Client: The target is a DUF4476 domain-containing protein from Flavobacteriaceae, possibly just one domain of it, and the binder is an antibody Fv.

Target sequence: MKLTNDQFEASAYIFEKANGNKKTEYEEELIAESGLAELKPNELKIQIINGLNSGLYSDSNERISAYWTLSKIHDTNLIHDFRKWLKTEFENQEPLAVYQLMIALGNLEEPIFNKNRTGSAFNETELNLRDAENYLKSL

Starting design: VH: QVQLQESGAGLVKPSETLSLTCGVAGGLSSDPIYSWIRQPPGKGLEWIGEIRFNGKTYYNPSLKSRVTISVDTSKSQFSLKLSSVTAADTAVYYCAREDYDWKTGTISVYWGQGTLVTVSS VL: DIQMTQSPSILSASVGDRVTITCRASQSVSDYLAWYQQKPGKAPTLVIYDASNLESGVPSRFSGTESGTEFTLTISSLQPDDFATYYCQQENSLPKTFGQGTKLEIK

Computed backbone of the complex, before any changes:
């Protein structure tokens, strides 16, 4: 089943709660309104992964939200999936999706960004693509 | 170091649109929160609104539909538009960025220097 | 909207004094309460987050406590650098709201 943008945001909060982060009142209200509160976090993770792998999210903004949401799990078992999706987004020339996957991998302590970078990565499209390609080649 | 800088016209005529940009330099973050805050001269602070990673915006109801916050990722900027301004909108406008470090649970908040916008004919 | 009421509005004190500034929320904000310091002509700077956590680089003479809907910023021994205006802000509910401010002045 396809998640909405609000449901991706609620999923991120559910994953953060599962990691011990408490949430504000308005974040708890979003979880409650999403219809996702009764799902176990692992079931929700699997649903999002399956949606991505089956091509359910044709809009790059939807895939970006999914990658962002999954990154909140901080699960090293997702490194393989993030790498696979990174390769696909890179080949399809989707630099914002590439950026989000680079952030997800970096949060798992992968050496995805060149260590000399000091600027704001979300606007450095050419450097992001260069570093993503270098990372993929090093695998 | 994260650095923020507001820019835009310092004088706006009544009924027109106030338009500001915030340039962001430095600091990698997975999901920063970008916000605008204003302070009328000699008065307190008012939260205008914020924009989250996924483009979701939250606005102060007191400003209703007059406010638009947006991000231009190609320029490393986020912006504020406030329509139909009056003298009551004269204030110093600040942009800010909040980062959360998931490993330590710590919060960092970075502010721009502020820019005065005067609404006058 | 959650209203944040600070007291006092103006506090006169001398270097070395212990000072206390209070902020009361009109309803529960959990511990999602920040304290900001602002000097004239400058942007605010974060002092305390989540009611009691000191921001990096803030001197240990600053502390924050909460009891129900009442929040307190304490400076244990006032220094010349501490004369400023202080604002509380709740972040639990939207809109995020500030107190009206407390101006801490030299006596």
């Amino acid at each position: 089943m396809k998640l909405t943008n609000d449901q991706f945001e609620a999923s991120a909060y559910i994953f953060e709660k599962a990691n011990g982060n408490k949430k504000t009142e308005y974040e708890e209200e979003l979880i409650a309104e999403s219809g996702l509160a009764e799902l176990k976090p692992n079931e929700l993770k699997i649903q999002i992964i399956n949606g991505l792998n089956s091509g359910l999210y044709s809009d790059s903004n939807e895939r970006i939200s999914a990658y962002w949401t999954l990154s909140k799990i901080h699960d090293t078992n997702l490194i393989h999936d993030f790498r696979k999706w990174l390769k696909t987004e890179f080949e399809n020339q989707e630099p914002l999706a590439v950026y989000q996957l680079m952030i997800a991998l970096g949060n798992l302590e992968e050496p995805i960004f060149n260590k000399n970078r000091t600027g704001s990565a979300f606007n450095e499209t050419e450097l992001n693509l260069r570093d993503a390609e270098n990372y993929l080649k090093s695998l | 170091q994260v650095q923020l800088q507001e820019s835009g016209a310092g004088l706006v005529k009544p009924s027109e649109t106030l338009s500001l940009t915030c340039g962001v330099a430095g600091g990698l973050s997975s999901d920063p929160i970008y916000s605008w805050i204003r302070q009328p001269p000699g008065k307190g602070l008012e939260w205008i609104g914020e924009i989250r990673f996924n483009g979701k915006t939250y606005y102060n109801p007191s400003l209703k539909s007059r406010v638009t916050i947006s991000v231009d990722t190609s320029k490393s900027q986020f912006s504020l538009k406030l329509s139909s301004v009056t003298a009551a909108d004269t204030a110093v406008y600040y942009c800010a960025r909040e980062d959360y470090d998931w490993k330590t649970g710590t919060i960092s908040v970075y502010w721009g220097q502020g820019t005065l916008v005067t609404v006058s004919s | 909207d959650i209203q944040m009421t600070q007291s006092p509005s103006i506090l006169s004190a001398s270097v070395g004094d212990r000072v206390t500034i209070t902020c009361r929320a009109s309803q529960s904000v959990s511990d999602y309460l920040a304290w900001y310091q602002q000097k004239p002509g400058k942007a605010p700077t974060l002092v305390i987050y989540d009611a009691s956590n000191l921001e990096s680089g803030v001197p240990s003479r600053f502390s924050g406590t909460e009891s129900g809907t009442e929040f307190t910023l304490t400076i244990s021994s006032l220094q010349p650098d501490d004369f400023a205006t202080y604002y509380c802000q709740q972040e639990n509910s939207l809109p995020k709201t500030f107190g009206q401010g407390t101006k801490l002045e030299i006596k």

What is the site like?

Consultant: It is mostly helical, with adjoining loops, and mixes charged and aromatic side chains. All structures here are computer models, and effects on binding are predicted by scoring them, not measured. Numbering is sequential along each chain; binder residues are marked heavy or light, and the rest are the target's.

Client: How does heavy p.Phe53Gly/p.Trp102Tyr fare?

Consultant: This mutant is far inferior by the score to the reference, meaning the best design so far, currently the start. There, heavy Phe53 rests against the target's Ile64, Trp68 and Gln100, and heavy Trp102 against His74. The mutant cannot be placed reliably, and neither swap can be blamed alone.

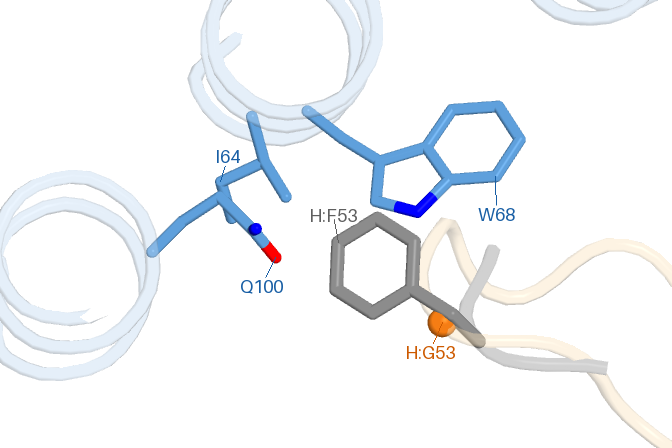
Heavy p.Phe53Gly, with the old side chain gray, the new residue orange, and target Ile64, Trp68 and Gln100 blue. In every panel, a dashed line is a polar contact in that particular model; the text goes by what most predictions agree on, which may be fewer bonds.

Client: What about heavy p.Phe53Glu?

Consultant: Predicted binding is about unchanged, so the reference stays. Glutamate gives up the ring's packing and only grazes Tyr99 and Gln100, while heavy Asp31 gains packing against Lys72. The ring seems replaceable.

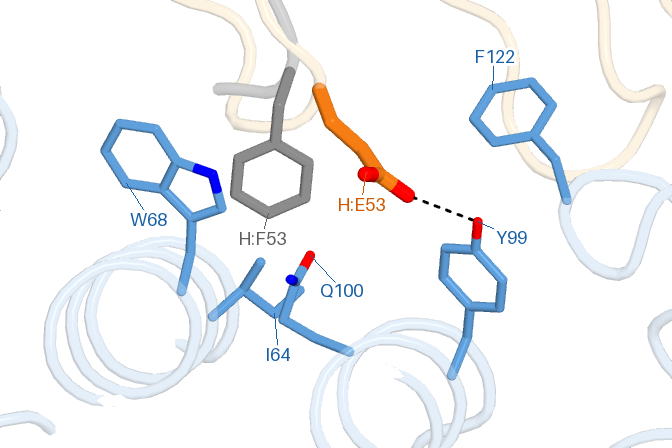
Heavy p.Phe53Glu beside target Ile64, Trp68, Tyr99 and Gln100.

Client: And heavy p.Trp102Leu?

Consultant: It is predicted to diminish binding. Tryptophan lies against His74, whereas leucine merely brushes Glu16, Lys72 and His74. A flat ring may fit this surface better than a branched aliphatic group.

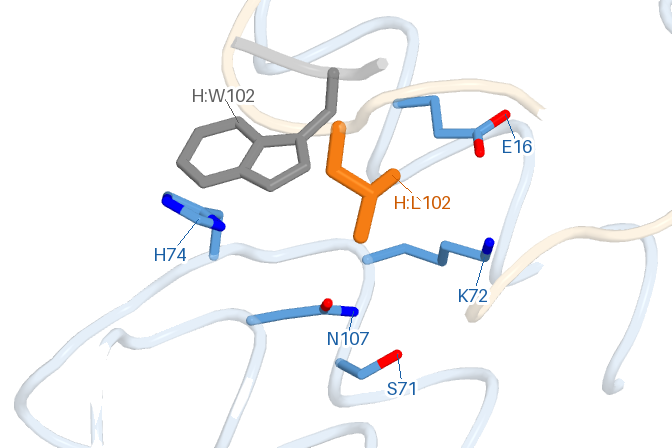
Heavy p.Trp102Leu with target Glu16, Lys72 and His74.

Client: Take heavy p.Phe53Leu/p.Lys56Leu with light p.Asn92His/p.Leu94Tyr.

Consultant: By the score, that is far inferior. The swaps alter heavy Phe53's packing site, heavy Lys56's salt bridge to Asp6, light Asn92's hydrogen bonding to the Glu25 backbone, and light Leu94's contact with Tyr26. With no dependable model of the mutant, the cause stays open.

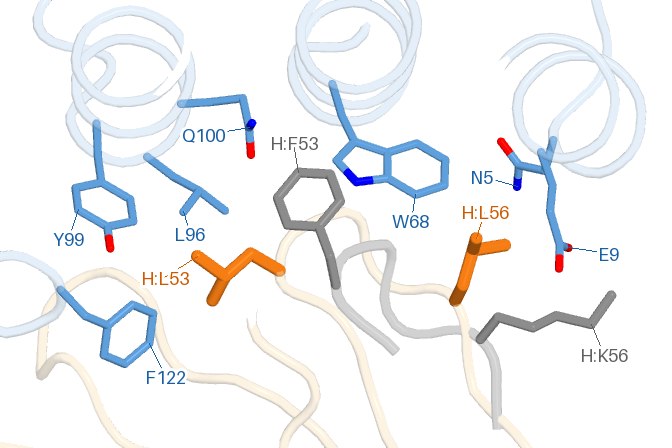
Heavy p.Phe53Leu/p.Lys56Leu near target Glu9, Trp68 and Gln100.

Client: How about heavy p.Arg52Tyr with light p.Ser93His?

Consultant: The pair is inferior by the score. Heavy Arg52 hydrogen-bonds to Tyr13 and Tyr26, which tyrosine hardly reaches. Light His93 leans on Glu25, where serine makes a hydrogen bond. Losing polar contacts at either position could be responsible.

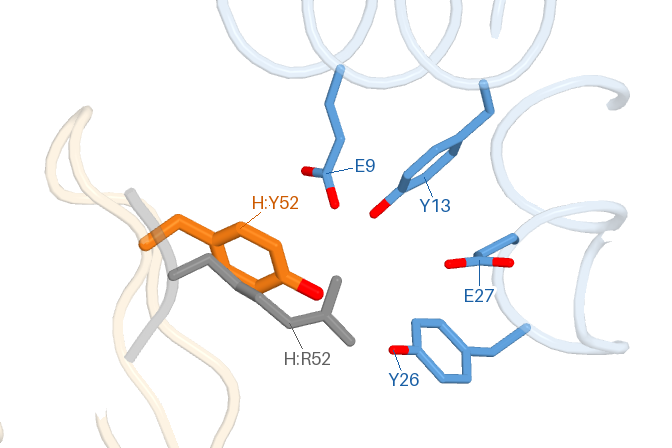
Heavy p.Arg52Tyr among target Glu9, Tyr13, Tyr26 and Glu27.

Client: What comes of heavy p.Gly26Leu/p.Asp31Asn/p.Tyr34Phe/p.Asn54Tyr?

Consultant: It is predicted to diminish binding sharply. Heavy Asp31 loses the charge that pairs with Lys72. Heavy Gly26, Tyr34 and Asn54 only skim the target beforehand, though swapping them might reshape the loops. No trustworthy arrangement emerges to tell these explanations apart.

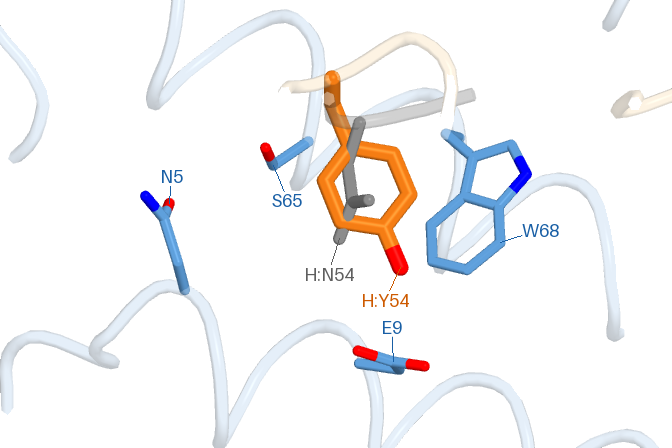
Heavy p.Asn54Tyr with target Asn5, Glu9, Ser65 and Trp68.

Client: And heavy p.Leu28Phe/p.Trp102Phe?

Consultant: This mutant is predicted to boost binding and becomes the reference. Heavy Phe28 keeps leucine's contacts with Phe113 and Ala121. Heavy Phe102 retains His74, adds packing against Glu16, Lys72 and Asn107, and hydrogen-bonds through its backbone to Asn21, although heavy Lys103 loses its salt bridge to Glu109. The smaller ring may seat better than tryptophan, but the credit belongs to the pair.

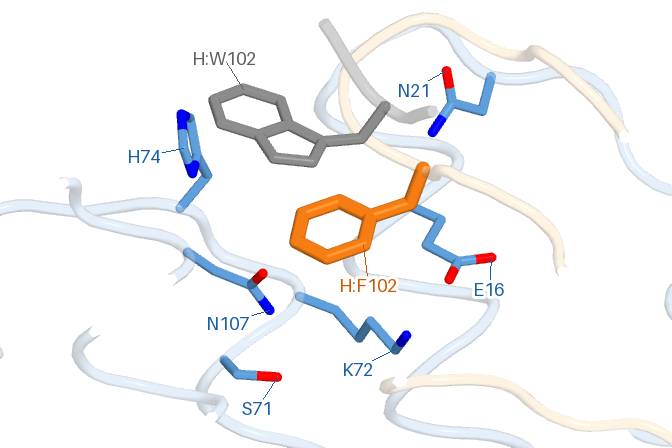
Heavy p.Trp102Phe amid target Glu16, Asn21, Lys72, His74 and Asn107.

Client: What does heavy p.Asp31Tyr with light p.Asp31Gln do?

Consultant: It comes out far inferior by the score. In the reference, heavy Asp31 forms a salt bridge with Lys72 and a hydrogen bond with Trp68, while light Asp31 pairs with Lys22. The mutant has no reliable placement. Those attractions plausibly outweigh any repulsion between heavy Asp31 and nearby Glu16.

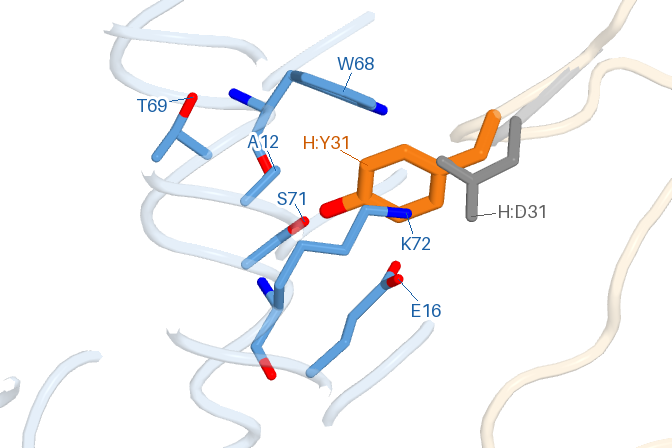
Heavy p.Asp31Tyr, laid onto the earlier design's pose, with target Glu16, Trp68 and Lys72.

Client: And heavy p.Tyr100Glu?

Consultant: The swap is predicted to diminish binding. Tyrosine only brushes Glu16, Asn21 and Lys23 in this reference, and glutamate makes no lasting contact. Hydrogen bonds from heavy Ser30 to Trp68 and heavy Asn54 to Glu9 vanish, though heavy Lys103 regains Glu109. A negative charge near Glu16 may unsettle the fit.

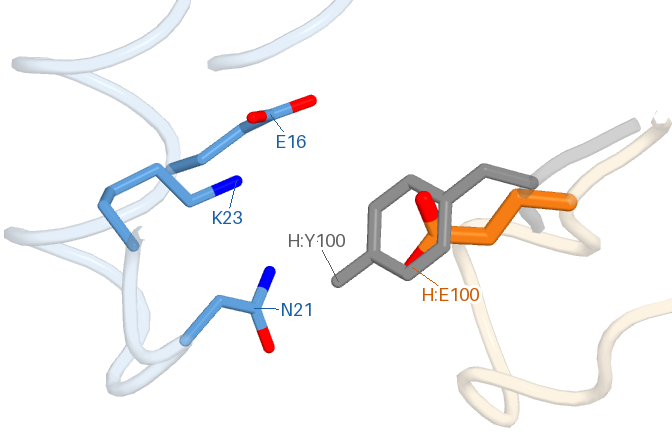
Heavy p.Tyr100Glu near target Glu16, Asn21 and Lys23.

Client: How does heavy p.Phe53Val compare?

Consultant: It is inferior by the score. Packing against Ile64, Ser65 and Trp68 gives way to a faint touch on Gln100, and neighbouring contacts rearrange. Since glutamate loses the packing without penalty in the starting design, valine's short, beta-branched shape may be the trouble.

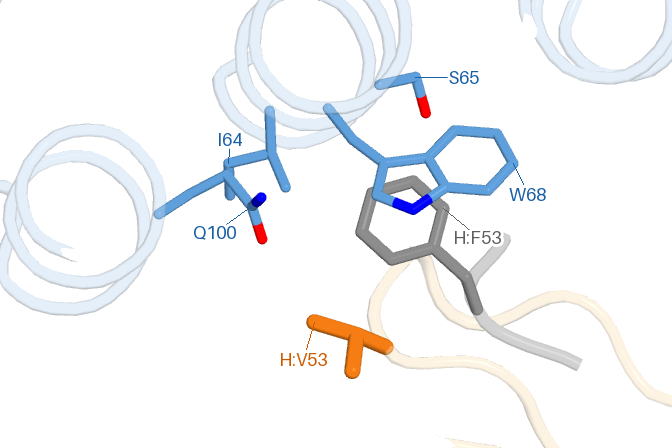
Heavy p.Phe53Val beside target Ile64, Ser65, Trp68 and Gln100.

Client: What about light p.Tyr32Phe?

Consultant: Superior by the score, it becomes the reference. The ring still lies along Lys22, Lys23 and Thr24, but hydrogen bonds to the backbone of those lysines disappear. The contacts alone do not explain the gain; perhaps the bonds fail to repay stripping water from the hydroxyl.

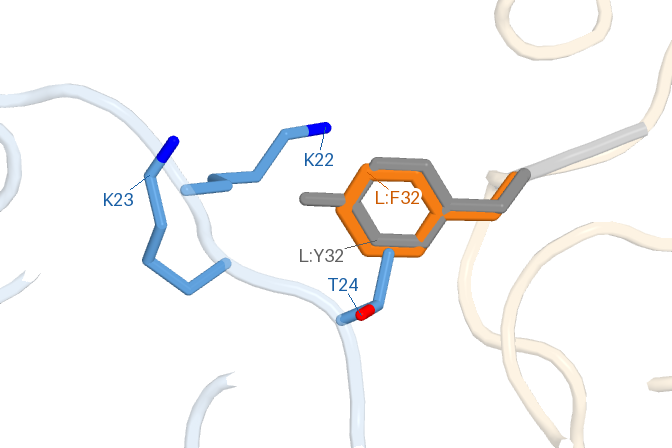
Light p.Tyr32Phe with target Lys22, Lys23 and Thr24.

Client: Take heavy p.Phe28Leu/p.Phe102Tyr with light p.Phe32Tyr/p.Asn92Asp.

Consultant: Together they are predicted to diminish binding greatly. Heavy Leu28 and light Tyr32 are reversions that recover most of their starting contacts. Heavy Tyr102 loses phenylalanine's packing, just grazing Asn21 and His74, and light Asp92 still bonds to the target backbone but puts a negative charge beside Glu25. Poor ring fit and repulsion could both contribute, as could the reversions.

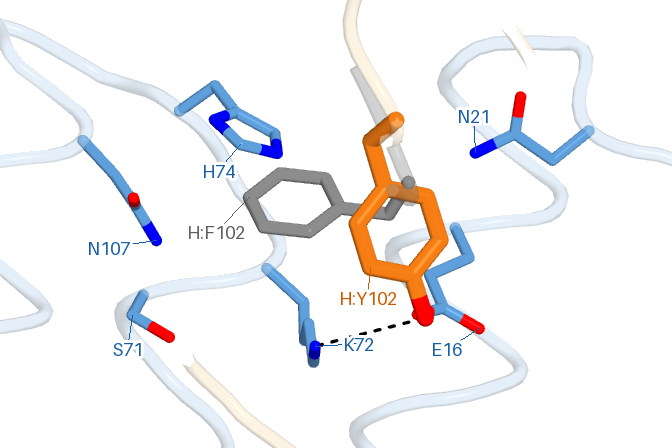
Heavy p.Phe102Tyr among target Glu16, Asn21, Lys72 and His74.

Client: And heavy p.Gly105Arg?

Consultant: It is roughly level by the score and is not kept. Glycine has no stable contact, while arginine reaches Gly20 and hydrogen-bonds to the Asn19 and Gly20 backbone. The cost of ordering a long, flexible side chain may cancel the benefit.

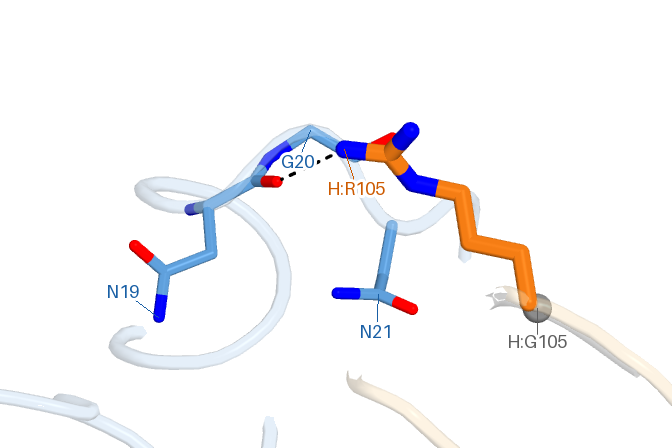
Heavy p.Gly105Arg near target Asn19, Gly20 and Asn21.

Client: What of heavy p.Phe28Asp/p.Lys56Leu/p.Lys103Leu with light p.Ser93Tyr?

Consultant: That combination is predicted to boost binding and takes over as the reference. Heavy Asp28 leaves Phe113 and Gly119, keeps Ser120 and hydrogen-bonds to the Ala121 backbone. Heavy Leu56 trades the Asp6 salt bridge for packing against Glu9 and Leu30, and heavy Leu103 stays on His74. Light Tyr93 rests against Glu25 instead of hydrogen-bonding to it. Elsewhere, heavy Glu50 and Tyr58 engage Tyr26, while heavy Phe102 leaves His74 and Asn107. Added nonpolar packing may help, but no swap is isolated.

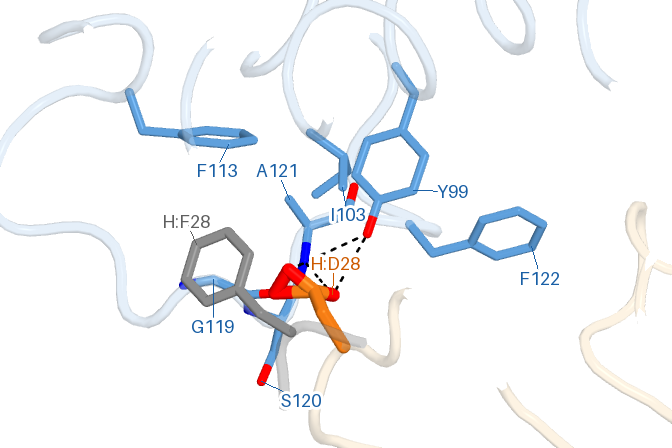
Heavy p.Phe28Asp with target Phe113, Gly119, Ser120 and Ala121.

Client: And heavy p.Asp31Phe/p.Tyr100Phe/p.Leu103Arg with light p.Asn92His?

Consultant: The score marks it as far inferior. Heavy Phe31 keeps Trp68 but forfeits the Lys72 salt bridge, and heavy Phe100 replaces a hydrogen bond to Asn21 with packing. Heavy Arg103 still meets His74, and light His92 still bonds to the Glu25 backbone, though no longer to Tyr26. The lost polar contacts are a plausible cause.

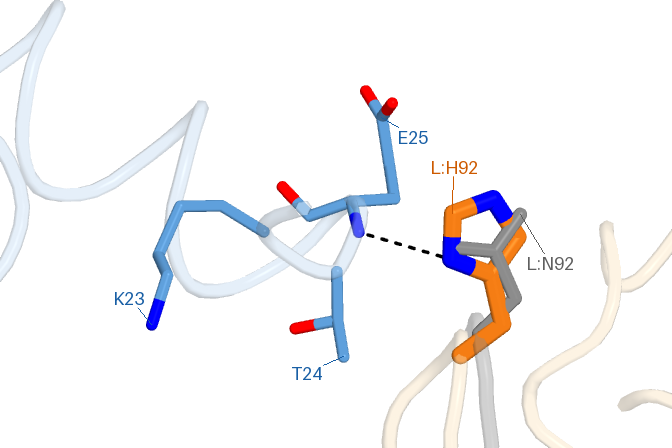
Light p.Asn92His beside target Lys23, Thr24 and Glu25.

Client: Which design is best overall?

Consultant: The one carrying heavy p.Leu28Asp/p.Lys56Leu/p.Trp102Phe/p.Lys103Leu and light p.Tyr32Phe/p.Ser93Tyr. It is far superior to the start by the score, and its interface is modelled with confidence.

Final design: VH: QVQLQESGAGLVKPSETLSLTCGVAGGDSSDPIYSWIRQPPGKGLEWIGEIRFNGLTYYNPSLKSRVTISVDTSKSQFSLKLSSVTAADTAVYYCAREDYDFLTGTISVYWGQGTLVTVSS VL: DIQMTQSPSILSASVGDRVTITCRASQSVSDFLAWYQQKPGKAPTLVIYDASNLESGVPSRFSGTESGTEFTLTISSLQPDDFATYYCQQENYLPKTFGQGTKLEIK

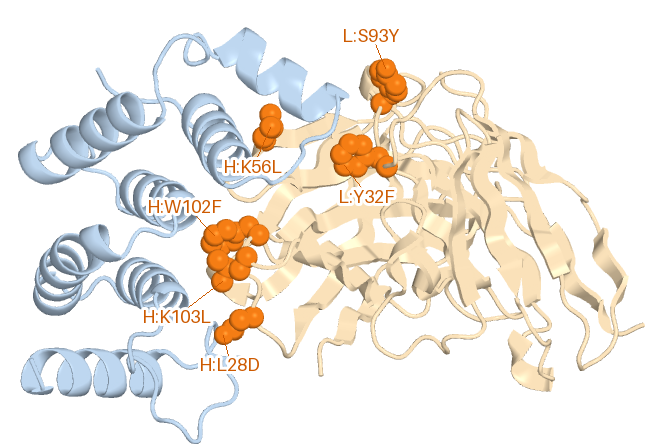
The whole final complex, target pale blue and binder pale orange, with side chains that differ from the start as orange spheres.

Client: So what does this target want from a binder?

Consultant: The predictions favor plain aromatic rings amid polar anchors. Phenylalanine at light 32, along Lys22 to Thr24, is the only gain traced to a single swap. Phenylalanine at heavy 102, aspartate at heavy 28, leucines at heavy 56 and 103, and tyrosine at light 93 are supported in combinations.

They also favor keeping heavy Tyr100 by Asn21 and heavy Phe53 against Ile64 and Trp68, though glutamate is tolerated at 53. Combined mutants suggest preserving heavy and light Asp31 opposite Lys72 and Lys22, heavy Arg52 at Tyr13 and Tyr26, and neutral light Asn92 along the Glu25 backbone.

They disfavor valine at heavy 53, glutamate at heavy 100 and leucine at heavy 102, and less certainly tyrosine at heavy 102 and aspartate or histidine at light 92.